User: The target is a bacterial nucleoside deaminase, or possibly one domain of it, and the binder is a nanobody.

Target sequence: MKRSTEFNNFFMEEALKQAQLALDENEIPVGAIIVNRITNKVIAKAHNIVEKTKNPILHAEIVAINQSCQILSSKNLSDCDMYVTLEPCVIVKAVKLCYSKECTNGVIQFL

Starting nanobody: QVQLVEYGGGSVQAGGYLRLSCVASGSTFSISWMGWYRQAPGKERELVASIFRSGIALYADSVKGRFTISRDNAKNTVYLQMNSLKPEDTAVYYCAAARGRYRPVDYWGQGTQVTVSS

The predicted pose of the binder on its target:
């Protein structure tokens, strides 16, 4: 299912609000949200908390994925998309090992 | 092997303006994020403005509406336009850059002093 430009802009703006929260906490300001592809409802919102927690793996994407799995009571995110304020495609190797995905312009489509 | 050098610091009266620049040299292709930090005497270094390679900018609440970050990709330069300066803005301002999306800052400039007098 293709999502409209209006929805993509809205979800990216929501991710930017999360990035602002990271900035306010003196983090590199990366935000992420996870959205149900079918309902267009936001499942999780997260931001970078690496410095706050002194944990180098607690990136916005990892935090958002963890929250989504807990909310859905499932490891399966195949009905979800993730919107990230910074280009995500290369750095989070754990996500690549655990999920099939497509990545374009800060949007990760779980497969 | 990225070097960051700040320019444009100085002294100004409250209400005035300054424009800082940060010139990046070396292997700059890997930099995904740049920002400006400041550190006042006796205080922790704080992130005041941030800009992604895309040009999207974010600001601390204390400087919103007064500071504008921008970048010139052709010159590998990031600017901070500081308007309506207040004595509270007095600090050493540091340019910062990160290679990874989620890593701590990889590169720091040496800092430039900004002093705002009443």

Where is the site?

Advisor: It spans a target helix carrying A19, Q20 and L23, the loop from N26 to P29, and a region around H59 and L86 to P88. All structures and binding effects here are computed, not measured. Numbering is sequential along each chain rather than by an antibody scheme. Each trial makes substitutions in the parent sequence, meaning the best binder so far, and is compared with it.

User: What does A98→S do in CDR3?

Advisor: A98 only grazes target I28. The substitution is predicted to be tolerated. Serine makes the same marginal contact, so its hydroxyl seems to add nothing, and the parent sequence stays.

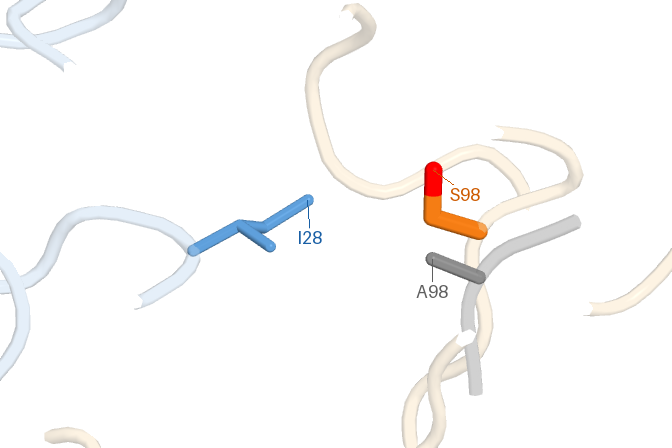
A98→S beside target I28, with the old side chain gray, the new one orange and target residues blue. In every panel, a dashed line is a polar contact in that particular model; the text follows the consensus of the predictions, so the two can differ.

User: What about T28→V in CDR1 with G100→R in CDR3?

Advisor: Neither original residue has a consistent target contact. The pair comes out ahead in the prediction and enters the parent sequence. Binder V28 still has no stable partner, but R100 forms a salt bridge with target E87. Binder R103 also settles against target V30, N48 and V50, and binder D61 no longer sits near the like charge of target D24. The salt bridge is a plausible cause, though neither substitution is tested alone.

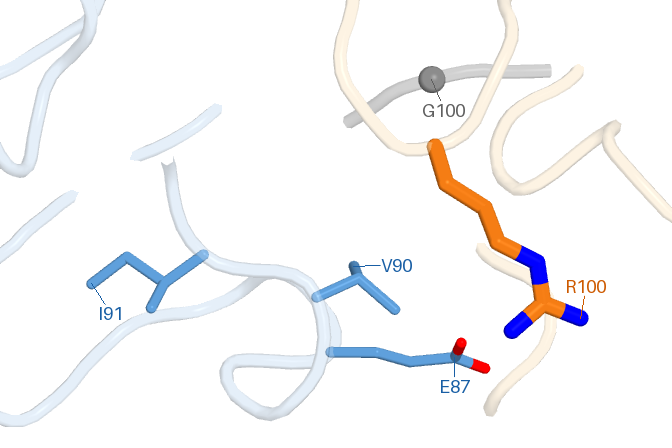
G100→R with target E87, V90 and I91.

User: And R101→N, next door?

Advisor: In the parent sequence, R101 just brushes target H59 and V90. Computed binding holds level, and the substitution is not kept. Asparagine skims the same residues plus target I91, suggesting that little depends on arginine here.

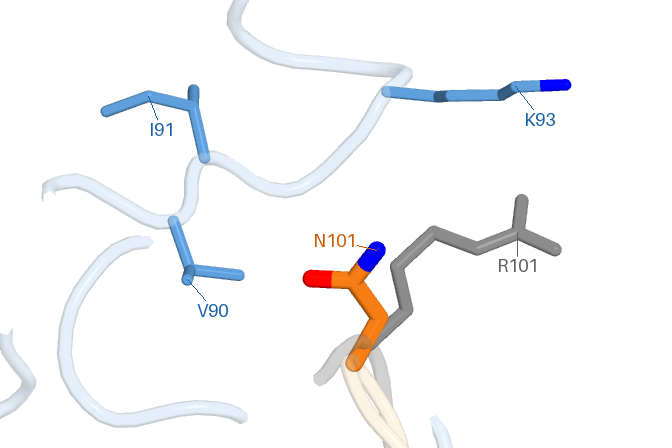
R101→N with target V90, I91 and K93.

User: How does S32→K in CDR1 fare with P104→L in CDR3?

Advisor: S32 has no regular partner, while P104 rests on target V50. Predicted binding is about the same, so neither is adopted. The lysine grazes target L86, and the leucine lies against target V50 and E51, extra contact that brings no evident benefit.

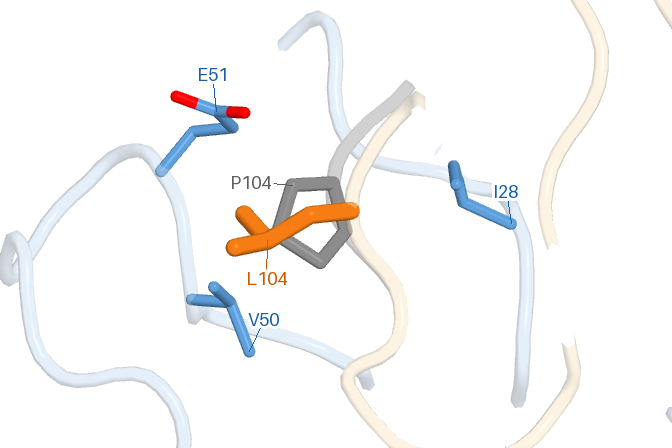
P104→L with target I28, V50 and E51.

User: What happens with S54→L in CDR2?

Advisor: S54 lightly touches target E87. Computed binding goes down, and serine stays. Leucine presses against E87, whose salt bridge with binder R100 disappears. A greasy group beside this carboxylate probably disrupts the charge pairing.

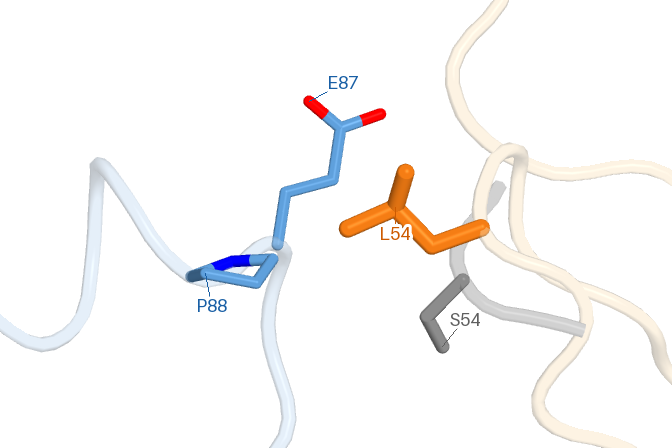
S54→L with target E87 and P88.

User: And S32→R on its own?

Advisor: S32 makes no lasting contact with the target. This variant comes out behind in the prediction and is dropped. The arginine forms a salt bridge with target E87, but binder R103 loses its packing on target N48 and V50, and binder P104 leaves V50 too. Binder D61 is again near target D24. These shifts may cost more than the added bridge supplies. Positive charge alone is an unlikely culprit, since lysine here is tolerated alongside P104→L.

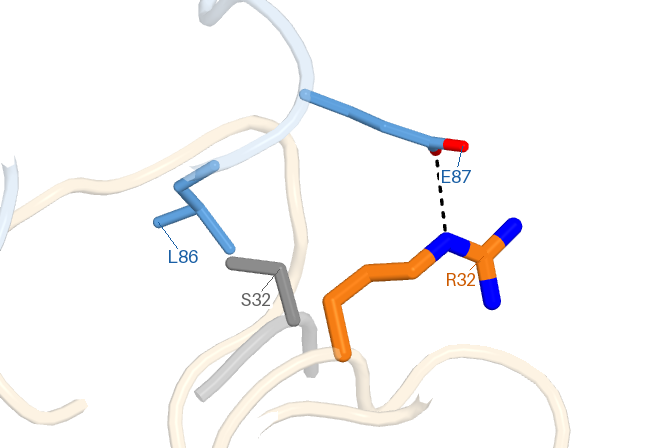
S32→R with target L86 and E87.

User: What does P104→D do?

Advisor: The proline sits against target V50. Aspartate is predicted to be tolerated, leaving the parent sequence unchanged. It lies near the like charge of target E51, and packing is lost between binder F52 and target V30 and between binder R103 and target V50. However, binder R101 gains target C89 and K93, and R103 hydrogen-bonds to the target's E87 backbone. The gains and losses may cancel.

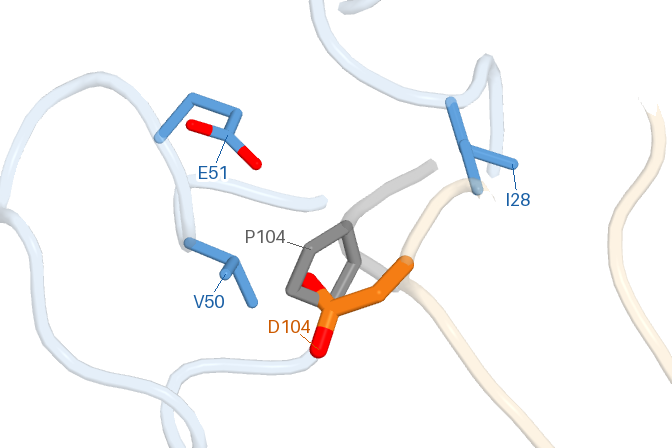
P104→D with target I28, V50 and E51.

User: What about L58→P with Y59→T in CDR2?

Advisor: L58 lies against target A19 and P29, and the Y59 backbone hydrogen-bonds to target Q20. Predicted binding is far weaker, and both are discarded. No reliable arrangement of the complex emerges, so there are no new contacts to interpret. Proline restricts the backbone and could distort this stretch, but its effect cannot be separated from threonine's.

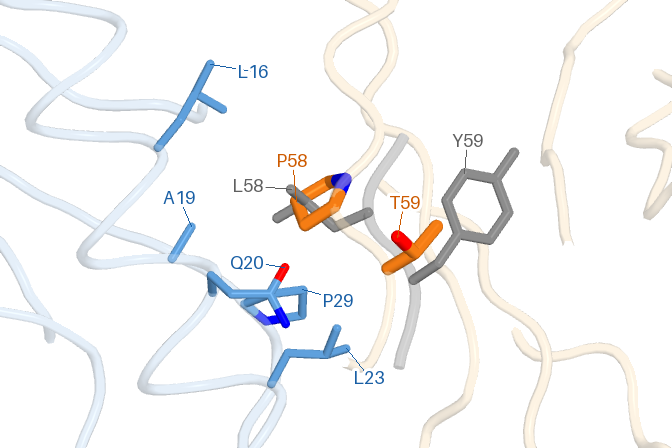
L58→P and Y59→T with target L16, A19, Q20, L23 and P29.

User: How about R103→Y in CDR3?

Advisor: R103 contacts target V30, N48, V50 and H59, with a hydrogen bond to N48 and a salt bridge to target E61. Computed binding hardly moves, and arginine stays. Tyrosine loses both polar links but keeps the packing and adds target I28, so its ring may compensate.

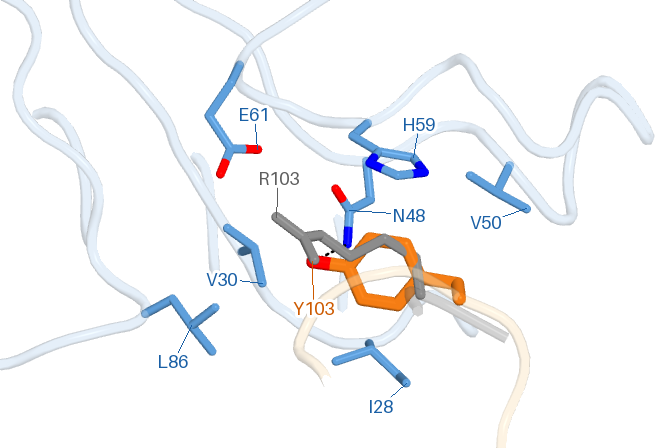
R103→Y with target I28, V30, N48, V50, H59, E61 and L86.

User: And F52→Y in CDR2?

Advisor: F52 nestles against target P29, V30 and L86. The substitution is predicted to be advantageous and joins the parent sequence. Tyrosine packs against target T85 and L86 and hydrogen-bonds to T85 and the P29 backbone. Binder L47 also gains target P29, while binder R103 loses target V50. The likely benefit is a hydroxyl that finds polar partners beside a hydrophobic patch.

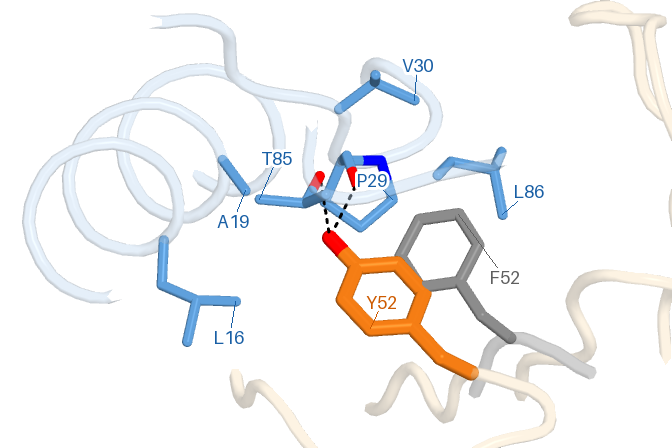
F52→Y with target L16, A19, P29, V30, T85 and L86.

User: What comes of W33→F in CDR1 with R101→I?

Advisor: W33 covers target I28 and P29, and R101 now rests on target V90. Predicted binding is weaker, so the pair is set aside. Phenylalanine keeps both of tryptophan's partners, while isoleucine only skims target H59 and C89. Either the smaller ring or the lost V90 contact could be responsible.

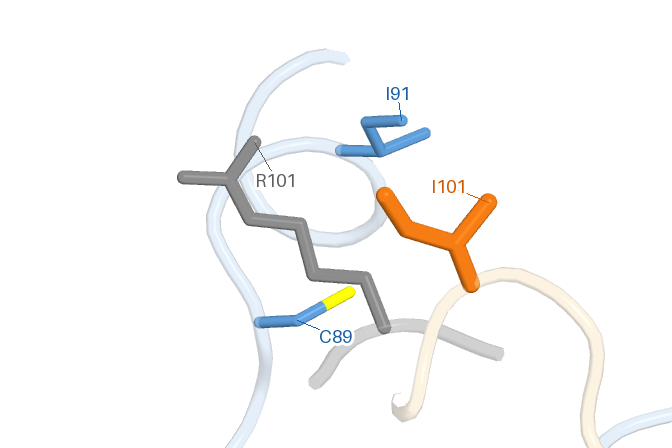
R101→I with target C89 and I91, the old binder laid onto the new pose.

User: What about R103→K?

Advisor: R103 now lies against target V30, H59 and L86 and pairs with target E61. The prediction is essentially unchanged, as is the parent sequence. Yet lysine holds no consistent target contact. The contacts do not explain this result, which cautions against treating the E61 bridge as essential.

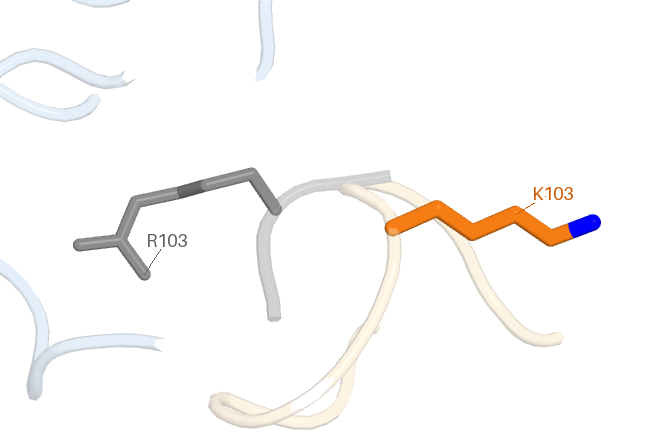
R103→K, the old binder laid onto the new pose, with no target residue close enough to draw.

User: And W33→A with Y59→L?

Advisor: W33 sits on target I28 and P29, and Y59 bonds through its backbone to target Q20. Computed binding goes down sharply, and neither is kept. The binder cannot be placed with confidence. Removing the large ring from the target loop is a plausible cause, though Y59→L may contribute.

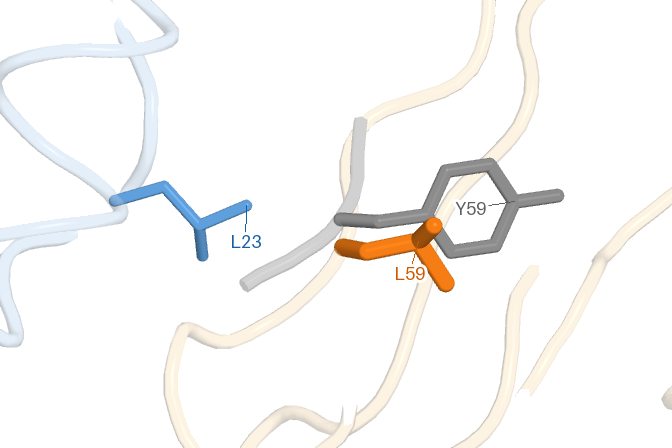
Y59→L with target L23.

User: How do L58→I and R103→I fare together?

Advisor: L58 touches target A19 and P29, while R103 meets target V30, H59, L86 and E61. The pair is predicted to be damaging and is dropped. Binder I58 contacts target Q20, L23 and P29, and binder I103 contacts target V50 and H59, without the salt bridge. Binder W33 and R100 gain packing on target L86 and E87, respectively. Since tyrosine and lysine also lose that bridge without penalty, the branched shape of isoleucine at either position is a likelier explanation.

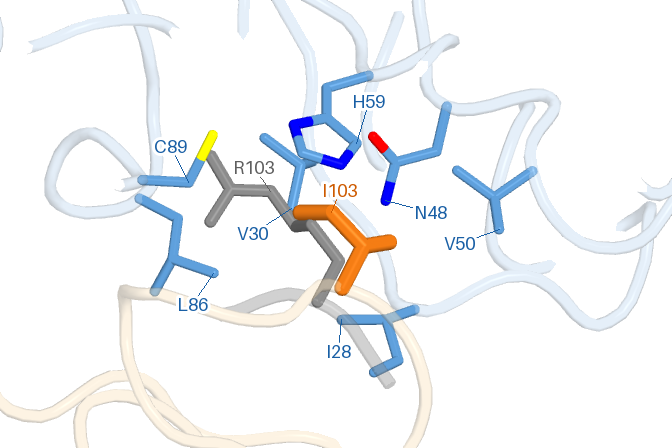
R103→I with target I28, V30, N48, V50, H59, L86 and C89.

User: What does S50→V do in CDR2?

Advisor: S50 sits against target P29. The variant comes out far behind in the prediction, so serine remains. Valine still touches P29, but binder W33 and L58 both lose it, with W33 gaining target L86. Binder V105 also loses target I28. The extra bulk probably displaces the target loop from its surrounding partners.

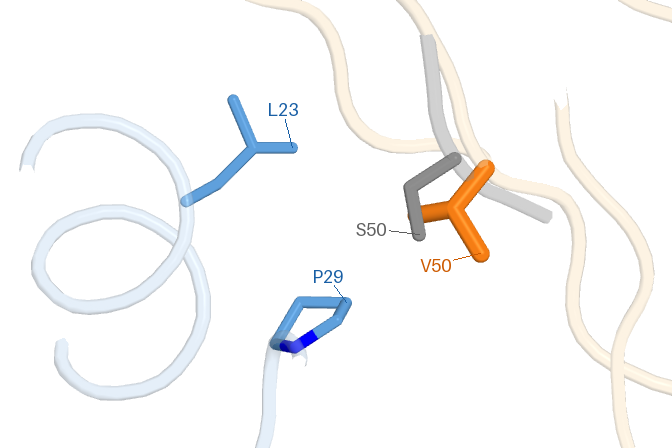
S50→V with target L23 and P29.

User: What about Y52→D with R103→T?

Advisor: Y52 hydrogen-bonds to the target's P29 backbone and T85, and leans on T85 and L86. R103 contacts target V30, H59, L86 and E61. Predicted binding is much weaker, with no dependable pose, and the parent sequence stands. Shortening both side chains likely strips away packing around target L86, but the trial isolates neither.

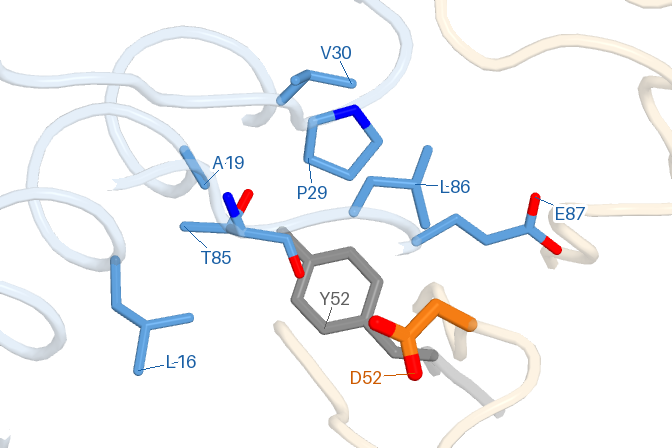
Y52→D with target L16, A19, P29, V30, T85, L86 and E87.

User: And Y59→W?

Advisor: Y59 makes a backbone hydrogen bond to target Q20. Tryptophan is predicted to be tolerated but is not carried forward. The same bond persists, as is reasonable for a contact made by the main chain.

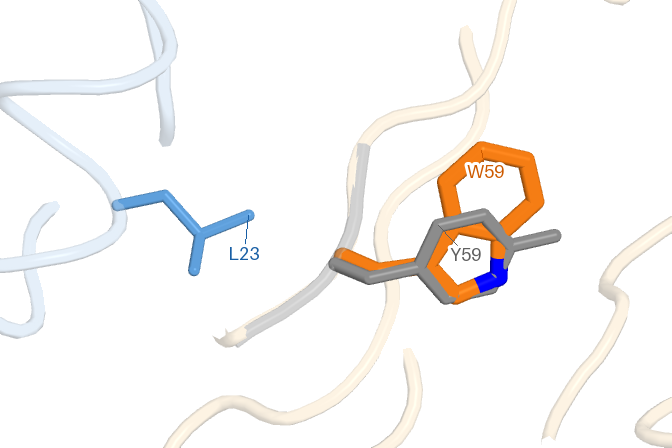
Y59→W with target L23.

User: What happens with A98→I?

Advisor: A98 is only just within reach of target I28. Computed binding goes up, and the substitution enters the parent sequence. Isoleucine packs against I28, although binder S50 loses its contact with target P29. A larger hydrophobic side chain seems to fill space that alanine and serine leave open.

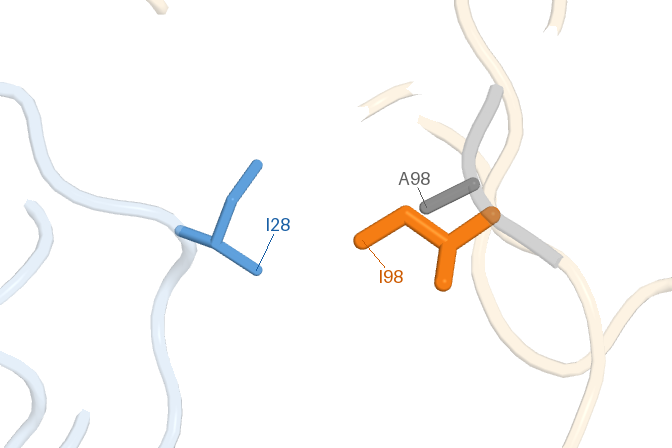
A98→I with target I28.

User: Which design is best overall?

Advisor: The one carrying T28→V, F52→Y, A98→I and G100→R. It comes out far ahead of the start in the prediction, with moderate confidence in the modelled interface.

Final sequence: QVQLVEYGGGSVQAGGYLRLSCVASGSVFSISWMGWYRQAPGKERELVASIYRSGIALYADSVKGRFTISRDNAKNTVYLQMNSLKPEDTAVYYCAAIRRRYRPVDYWGQGTQVTVSS

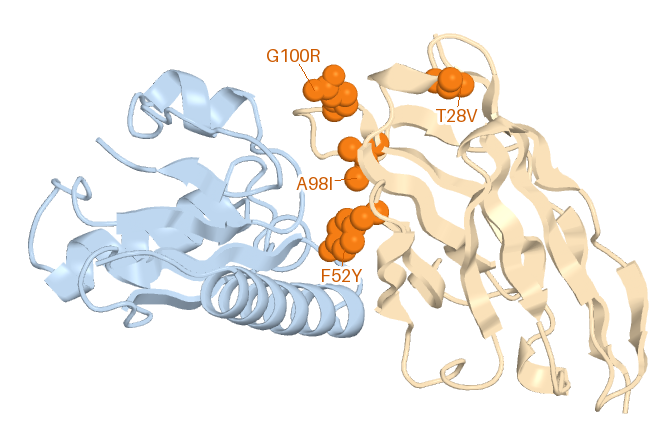
The whole final complex, with the target pale blue, the binder pale orange and side chains that differ from the start as orange spheres.

User: What does this target want from a binder?

Advisor: The predictions favor hydrophobic cover for target I28 and P29, supplied by binder W33, I98 and framework L47. They also favor tyrosine at binder position 52, combining ring packing with hydrogen bonds to target T85 and the P29 backbone. Arginine at binder position 100 complements target E87, though its benefit is seen only together with T28→V.

Around this core, binder L58 rests on target A19, the binder's Y59 backbone holds target Q20, and framework E44, R45 and L47 hydrogen-bond to target N26. Binder positions 59, 101, 103 and 104 each accept some variation, even where the modelled contacts look extensive.

The predictions argue against valine in place of the small serine at binder position 50, and against crowding target E87 with leucine at 54 or arginine at 32. Paired substitutions that shrink binder W33 or Y52, or replace L58, also fare poorly. They favor keeping those residues and adding bulk where there is room, as at binder position 98 beside target I28.